# Designing an antibody against a Bdellovibrionota GST-domain protein

The target is a glutathione S-transferase N-terminal domain-containing protein from Bdellovibrionota.

Target sequence: MKKLELYFFPQCPYCQIVESALRVTGLENSVTYYDIHDEPHRKEELIKMTGRGTVPCLVIDGKPMHESRDIADWLHKYAKEIAHGGDQVSGN

Starting antibody, numbered sequentially along each chain: VH: EVQLVQSGAEVKKPGESLRISCKGSGYNFTDYSLSWVRQMPGKGLEWMGRISLKYDIANYSPSFQGHVTLSADKSISTAYLQWSSLKASDTAIYYCARDGDGDGGELASWGQGTLVTVSS VL: DIQMTQSPSSLSASVGDRVTITCRASQSVNIFLNWYQQKPGKAPKLLIYAASTLQSGVPSRFSGRLSGTDFTLTISSLQPEDFATYYCQQDFLYPYTFGQGTKVEIK

Predicted structure:
Amino acid sequence: MKKLELYFFPQCPYCQIVESALRVTGLENSVTYYDIHDEPHRKEELIKMTGRGTVPCLVIDGKPMHESRDIADWLHKYAKEIAHGGDQVSGN
Amino acid sequence: EVQLVQSGAEVKKPGESLRISCKGSGYNFTDYSLSWVRQMPGKGLEWMGRISLKYDIANYSPSFQGHVTLSADKSISTAYLQWSSLKASDTAIYYCARDGDGDGGELASWGQGTLVTVSS
Amino acid sequence: DIQMTQSPSSLSASVGDRVTITCRASQSVNIFLNWYQQKPGKAPKLLIYAASTLQSGVPSRFSGRLSGTDFTLTISSLQPEDFATYYCQQDFLYPYTFGQGTKVEIK
């Protein structure tokens, strides 16, 4: 299982794409959420890590991924991998 | 200028395989995702799926999952839509389309379409 | 899946008319609604994305608005080249879905 951390704020439309993807893939409870408006130091962490303070940003085992569509694509792929890999030998 | 050029029209029989192509030019091919859109004769538009070339991830509409495969050859800036076994109901025009420069999945640039006719 | 219900399915109008087409989403899509124009024998063309943002090169007579899950495309003064079929499409949640289309015909 990968460590997933999401930098976001609730009113951000592009963050809602990611939050909806988390819900439909069943991963919404597998992510730690950092609200950069509620916790301003989280925005500082994001800038230090990535060079920019843009959200959404999904950090996957310490590696940042920006862009809501790329994150949603990754989440759908990851959900399939853990569903299949949990009970079966799966190549690739 | 962004251009998407699709392979030519196809006439096939049910059960045959087919791969059609979409060649992108005028942009960095791997920086954008491509969607495939079906339009059956006299009907509206249907999103079939999308391939992220940056991450090699394909997402399919449930209506097409297991029936088609999306792929690409990055070395020649070409995406593919493939059927292992065509059905008569696959008769349609198929468009490839690239997302725009914004943050969404809007389809800003379109290929000319490929007519696929499947009949016995 | 998010259903996009477009209305009307067709309309007849004259050059210079104000035309409004509506699209209703079956659930929230936030602002993530696009409008396309398609002429016979041609690929669709993006007009508006993110509900109200005009695509580069699209005439300013086209505009988009949203209210909740209701979206409208307005052509303020219909031109001869605007006779076409119009589609809405949500890009909020997979699978992306199109409305059934609205054919705008010459009266």

All structures and binding changes here are computed predictions, not laboratory measurements.

## The CDR-H3 loop

Problem: Could heavy Gly102Ser weaken the interaction with the target?

Solution: Unlikely; predicted binding stays similar. Neither residue makes steady contact with the target. Heavy Lys54 gains a salt bridge to target Asp70, and heavy Asp103 a backbone hydrogen bond to target Ser68, without clear benefit. The starting design remains the incumbent, the best so far, on which the next trial builds.

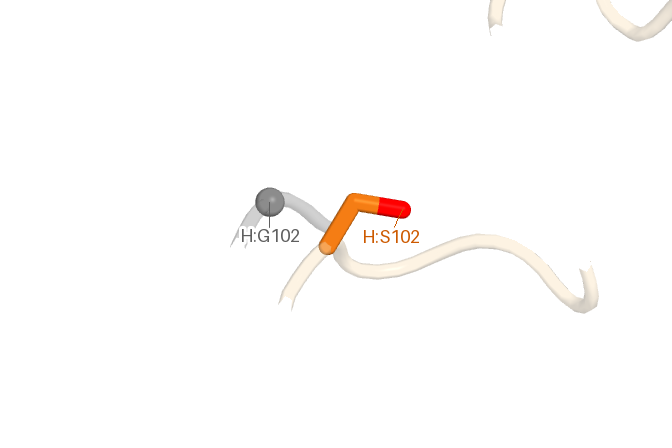
Heavy Gly102Ser, with the old side chain gray and the new one orange; target residues, blue in these close-ups, are too distant to appear. These views use one predicted model apiece and draw its polar contacts as dashes; a bond that most other predictions lack is treated as absent in the text.

Problem: What is the expected outcome of heavy Leu107Phe?

Solution: Binding likely improves, making this the new incumbent. Neither side chain touches the target steadily, though light Tyr94 now packs against target Ala72. The ring may help indirectly by supporting CDR-H3, but the contacts do not establish this.

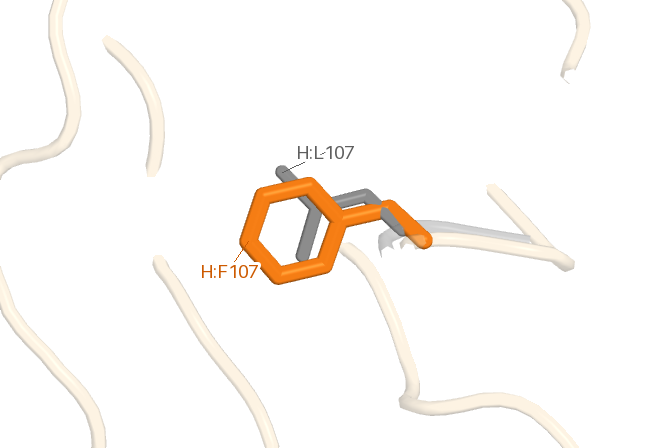
Heavy Leu107Phe, with no target residue close enough to draw.

## The CDR-L1, CDR-H2 and CDR-L3 loops

Problem: Should I worry that light Phe32Tyr might wreck binding?

Solution: Yes, binding is predicted to worsen sharply. Phe32 rests against target Pro13, Tyr14 and Ile17, whereas the variant cannot be placed reliably. Tyrosine adds only a hydroxyl, so this largely nonpolar patch probably lacks room or a hydrogen-bond partner for it.

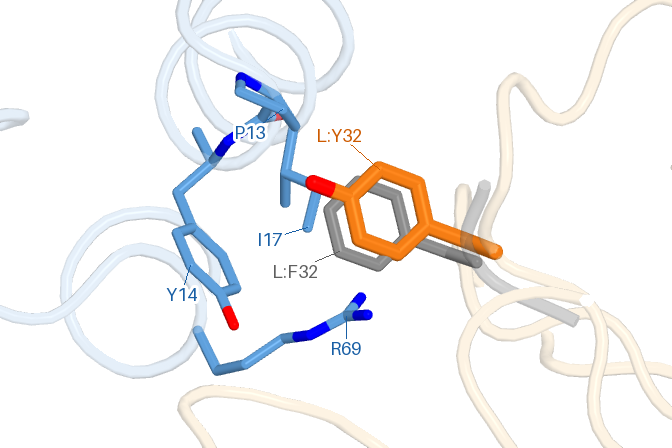
Light Phe32Tyr beside target Pro13, Tyr14, Ile17 and Arg69.

Problem: Is binding lost with heavy Arg50Ile?

Solution: Yes, in part: predicted binding declines. Arg50 forms salt bridges with target Asp70 and Asp73, while the short, uncharged isoleucine holds no steady contact. Heavy Ile57 and Asn59 also let go of target Asp73. New contacts from heavy Lys54 and Tyr55 apparently cannot replace a positive charge reaching this acidic pair.

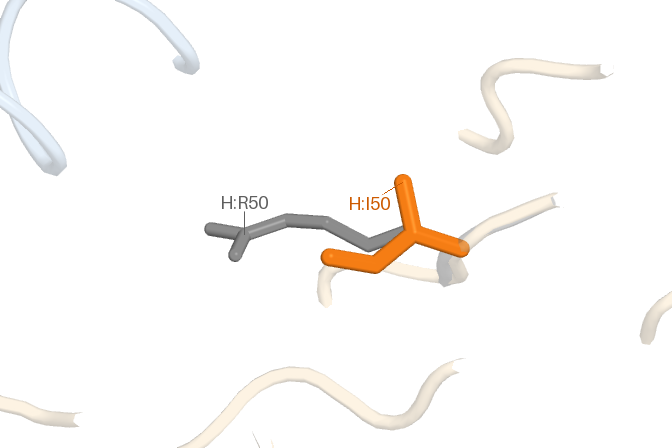
Heavy Arg50Ile, with the old binder laid onto the new pose and no target residue near enough to draw.

Problem: Could light Phe92Trp + light Tyr94Lys weaken the interaction?

Solution: Yes, they likely weaken it greatly. Trp92 keeps phenylalanine's contacts with target Gln16, Ile17 and Ser20. Lys94 trades tyrosine's hydrogen bond to target Asp73 for a salt bridge, but gives up packing against target Ala72, Asp73 and His76. Hydrogen bonds from heavy Asn59 and light Tyr96 disappear too. Neither mutation can be blamed separately.

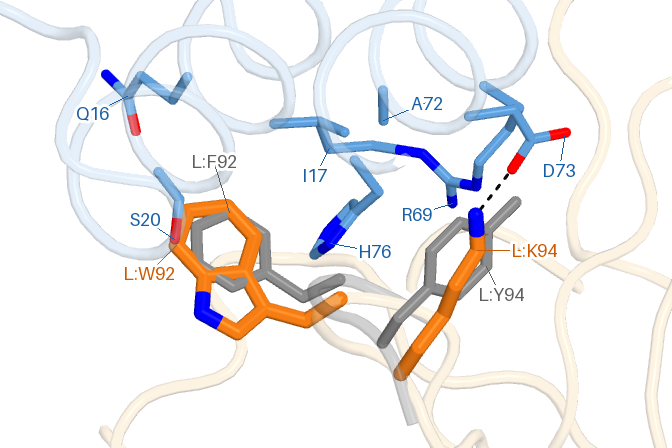
Light Phe92Trp + light Tyr94Lys among target Gln16, Ile17, Ser20, Arg69, Asp73 and His76.

Problem: How is heavy Asn59Lys expected to compare with the incumbent?

Solution: Binding is likely much impaired. Asn59 hydrogen-bonds to target Asp73; with lysine, no dependable binding arrangement emerges. Although its charge complements aspartate, lysine may be too long here, or be repelled by heavy Arg50 and by target Lys77 and Lys80.

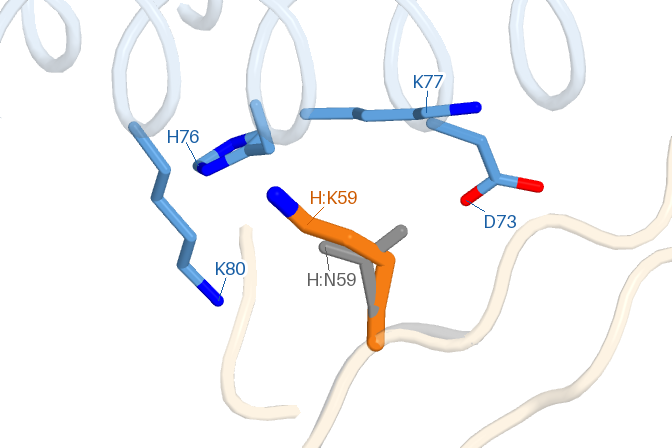
Heavy Asn59Lys laid onto the earlier design's pose, near target Asp73, His76, Lys77 and Lys80.

Problem: Is light Phe92Gly cause for concern?

Solution: Yes, predicted binding falls steeply. The ring covers target Gln16, Ile17 and Ser20, while glycine merely grazes target Arg69. Heavy Asp103 also loses contacts with target Ser68 and Arg69. Removing the side chain probably uncovers the helix face and loosens CDR-L3.

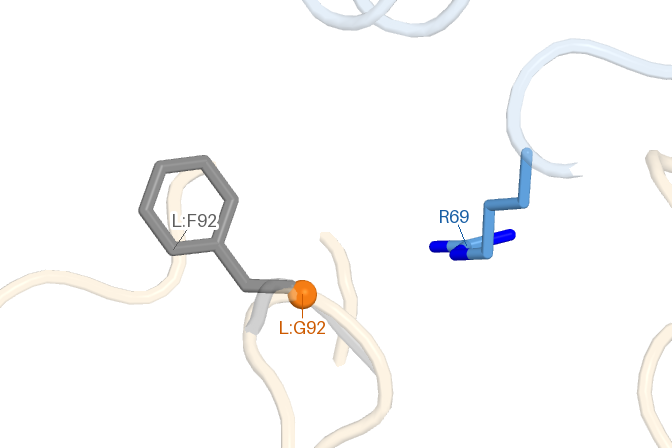
Light Phe92Gly near target Arg69, with the old binder laid onto the new pose.

Problem: Is binding lost with light Leu93Arg?

Solution: No, it is predicted to be preserved, and the incumbent stays. Leucine packs against target Ser20 and Val24. Arginine keeps the Val24 contact and hydrogen-bonds to Ser20, but brings its charge close to target Arg23. The new bond and the repulsion may roughly cancel.

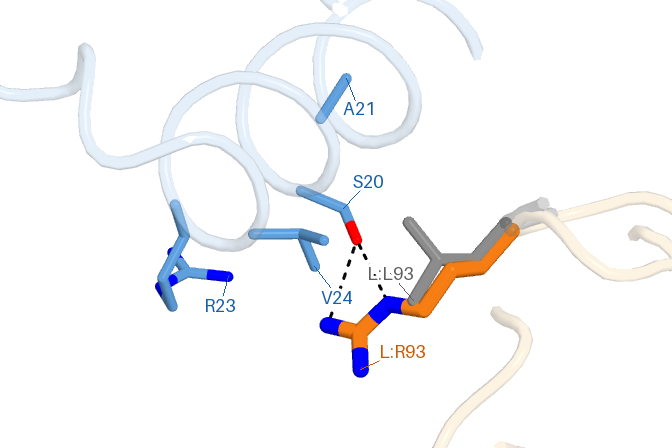
Light Leu93Arg beside target Ser20, Ala21, Arg23 and Val24.

Problem: Could heavy Ile57Pro + light Phe92Tyr weaken the interaction?

Solution: Yes, they likely do. Proline gives up isoleucine's packing against target Asp73, Trp74 and Lys77, and Tyr92 retains only target Ile17 among phenylalanine's partners. The antibody shifts, with heavy Asp101 engaging target Glu67 as heavy Asp103 leaves it. Lost packing at either mutated position could be responsible.

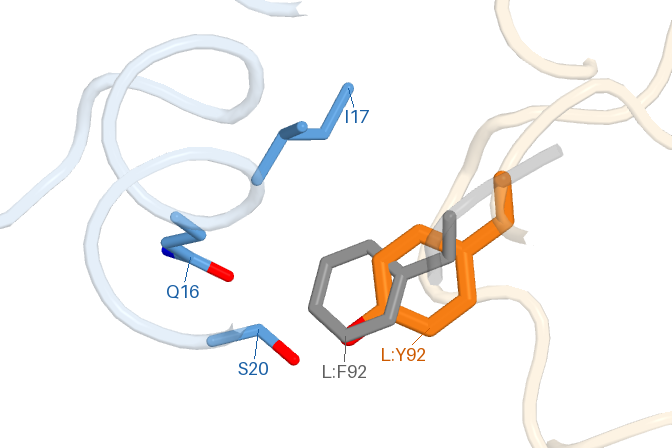
Light Phe92Tyr beside target Gln16, Ile17 and Ser20.

Problem: What outcome is expected from heavy Tyr55Arg?

Solution: Binding is likely impaired. Tyrosine lies against target Met65 and Asp70. Arginine keeps the Met65 contact and forms a salt bridge with Asp70, as does heavy Lys54. However, heavy Ile57 loses target Trp74, and light Tyr94 loses target Ala72. Exposed salt bridges compete with water and may not repay the lost packing.

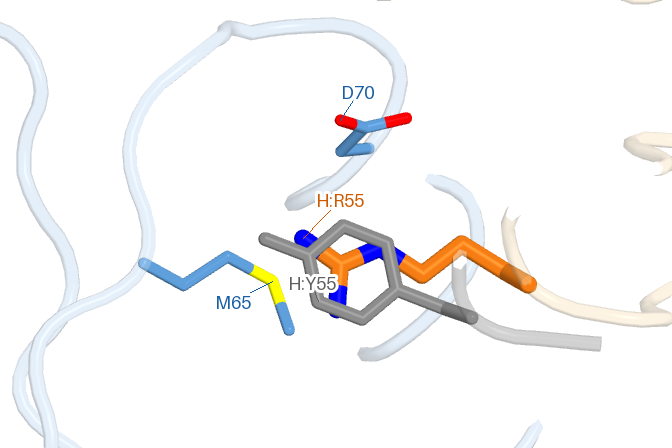
Heavy Tyr55Arg beside target Met65 and Asp70.

## CDR-H3 and the surrounding loops

Problem: Should I worry about heavy Tyr55Val + heavy Asp103Leu?

Solution: No, predicted binding is about unchanged, and the incumbent stays. Val55 leaves target Met65 and Asp70 for Asp73, Trp74 and a backbone hydrogen bond to Lys77. Leu103 loses aspartate's contacts with target Tyr14, Glu67 and Ser68, keeping a backbone hydrogen bond to Arg69. It also removes a negative charge near target Glu67, so gains and losses may balance.

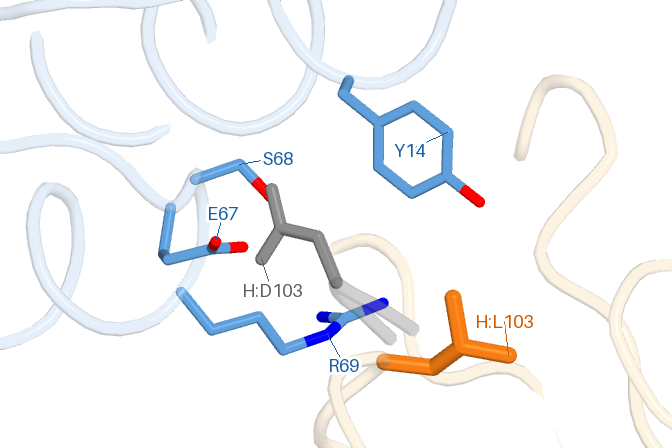
Heavy Asp103Leu beside target Tyr14, Glu67, Ser68 and Arg69.

Problem: Is binding lost with light Phe92Thr?

Solution: Yes, it is predicted to decline sharply. Threonine only brushes target Ile17 and Ser20 and no longer reaches Gln16, while light Asn30 comes away from target Pro13. Like glycine, it seems too small to replace the ring.

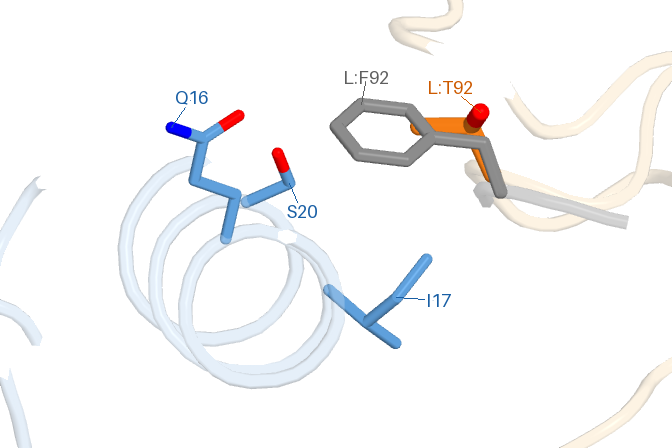
Light Phe92Thr beside target Gln16, Ile17 and Ser20.

Problem: Could heavy Gly105Ala weaken the interaction?

Solution: Yes, it likely does. Both residues just skim target Arg69, but heavy Asp103 loses its packing against target Glu67 and its hydrogen bonds to Ser68. Even a methyl group may disturb a loop shape that glycine's flexible backbone allows.

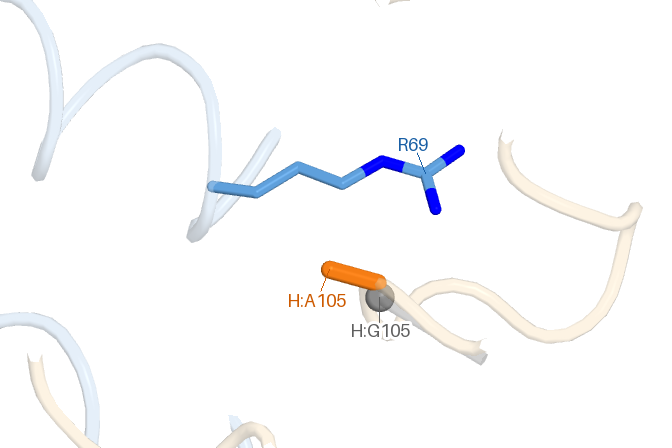
Heavy Gly105Ala near target Arg69.

Problem: What is expected of heavy Gly105Trp relative to the incumbent?

Solution: Binding is likely impaired. Glycine's faint contact with target Arg69 disappears, and tryptophan finds no steady partner. Heavy Asp103 loses a hydrogen bond to the backbone of target Arg69. With both small and large replacements disturbing Asp103, glycine probably helps position it.

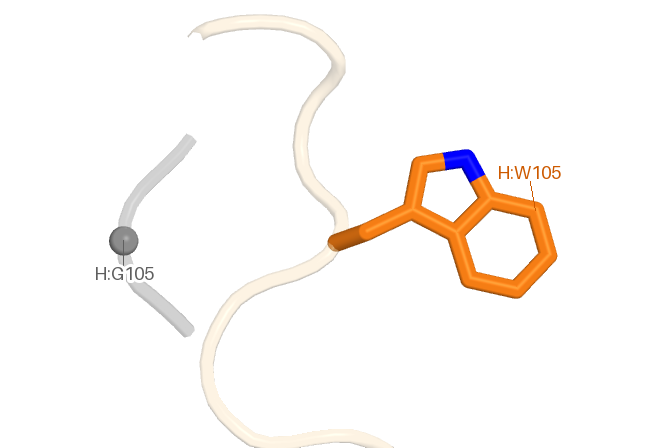
Heavy Gly105Trp, with the old binder laid onto the new pose and no target residue near enough to draw.

## The heavy and light loops together

Problem: Might heavy Asn59Tyr + light Tyr94Asp wreck binding?

Solution: Yes, binding is predicted to worsen greatly. Both original residues hydrogen-bond to target Asp73, and the variant has no trustworthy modelled placement. Asp94 could repel that aspartate and Tyr59 could crowd it, but their effects cannot be separated.

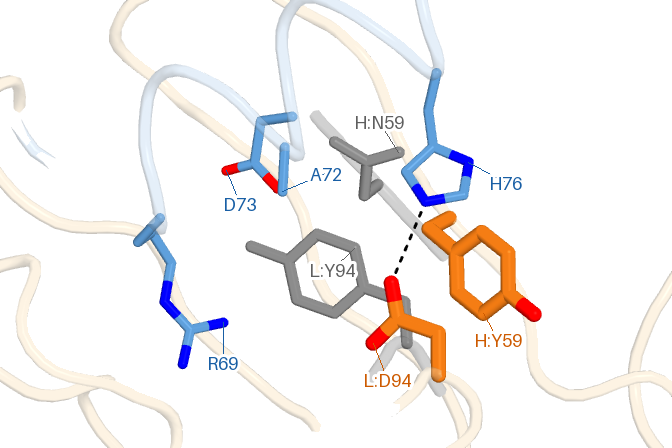
Heavy Asn59Tyr + light Tyr94Asp near target Arg69, Ala72, Asp73 and His76.

Problem: Is binding lost with light Ile31Tyr + light Phe92Trp?

Solution: Yes, predicted binding drops substantially. Ile31 touches target Pro13, and Phe92 covers target Gln16, Ile17 and Ser20; after mutation, the antibody's position is uncertain. The larger rings may overcrowd this surface. Both trials containing Trp92 fare poorly, but neither tests it alone.

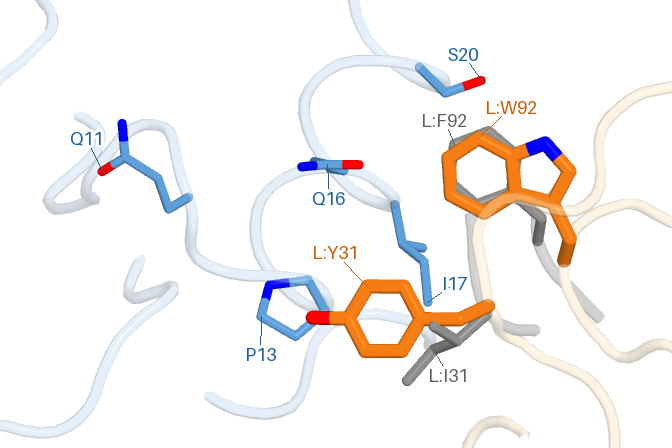
Light Ile31Tyr + light Phe92Trp near target Gln11, Pro13, Gln16, Ile17 and Ser20.

Problem: Could heavy Gly102Ser + heavy Ala108Glu weaken the interaction?

Solution: Unlikely; they should strengthen it, and both enter the new incumbent. Neither original residue contacts the target steadily. Ser102 now grazes target Tyr14, Glu108 makes no steady contact, and packing against target Trp74 and Ala72 is lost elsewhere, so the contacts leave the gain unexplained. Ser102 alone changed little in the starting design, hinting at a role for Glu108 or the combination with heavy Phe107.

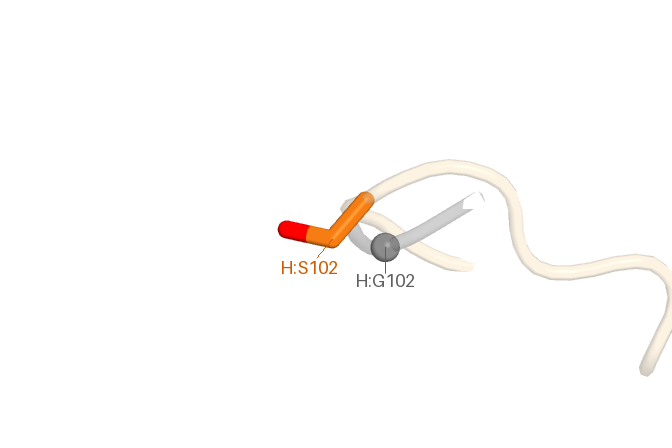
Heavy Gly102Ser, with no target residue close enough to draw.

Problem: What is the expected outcome of light Tyr94Gln?

Solution: Binding likely improves, and this variant becomes the incumbent. Glutamine keeps tyrosine's hydrogen bond to target Asp73 and its packing against His76, but no longer packs against Asp73. Heavy Arg50 now does, heavy Asn59 switches its hydrogen bond to that residue's backbone, and heavy Ile57 regains target Trp74. Although light Tyr96 loses its bond to target Arg69, the slimmer, neutral side chain may let CDR-H2 settle closer.

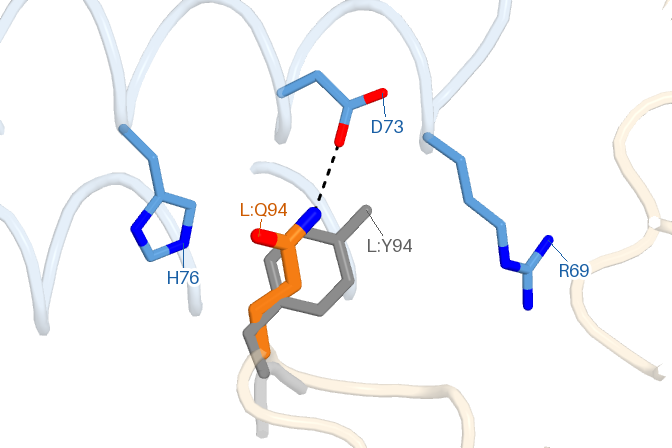
Light Tyr94Gln beside target Arg69, Asp73 and His76.

## The whole interface

The best design carries heavy Gly102Ser + heavy Leu107Phe + heavy Ala108Glu + light Tyr94Gln. It has a confidently modelled interface and is predicted to bind far better than the start.

Final sequence: VH: EVQLVQSGAEVKKPGESLRISCKGSGYNFTDYSLSWVRQMPGKGLEWMGRISLKYDIANYSPSFQGHVTLSADKSISTAYLQWSSLKASDTAIYYCARDGDSDGGEFESWGQGTLVTVSS VL: DIQMTQSPSSLSASVGDRVTITCRASQSVNIFLNWYQQKPGKAPKLLIYAASTLQSGVPSRFSGRLSGTDFTLTISSLQPEDFATYYCQQDFLQPYTFGQGTKVEIK

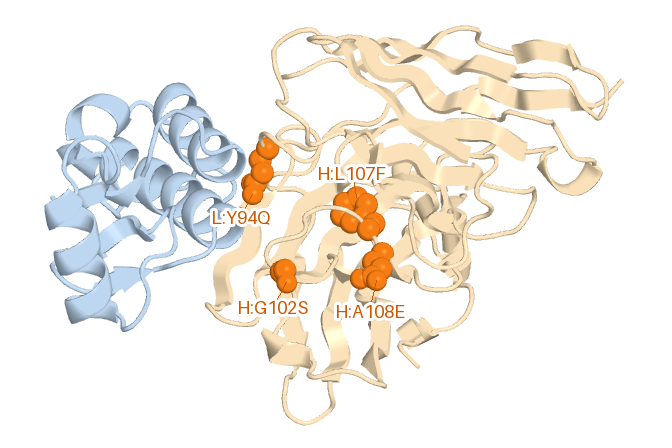
The final complex, with the target pale blue, the binder pale orange and the side chains that differ from the start as orange spheres.

Over target Pro13, Tyr14, Gln16, Ile17 and Ser20, the predictions favor phenylalanine at light 32 and 92. Around target Asp73, they favor a long positive side chain at heavy 50 and neutral hydrogen-bonding amides, heavy Asn59 and light Gln94. Heavy Tyr55 and Ile57 supply packing from target Met65 to Lys77, while light Asp91, never varied, pairs with target Arg69.

In CDR-H3, the predictions favor keeping heavy Gly105 and adopting Phe107 and the Ser102 and Glu108 pair, which probably act indirectly. Light 93 tolerates arginine, and heavy 103 tolerates leucine when paired with heavy Val55.

They argue against adding a hydroxyl at light 32, shrinking light 92, removing the charge at heavy 50, or introducing lysine at heavy 59 or arginine at heavy 55. On this target, an extra salt bridge appears a poor trade for close packing.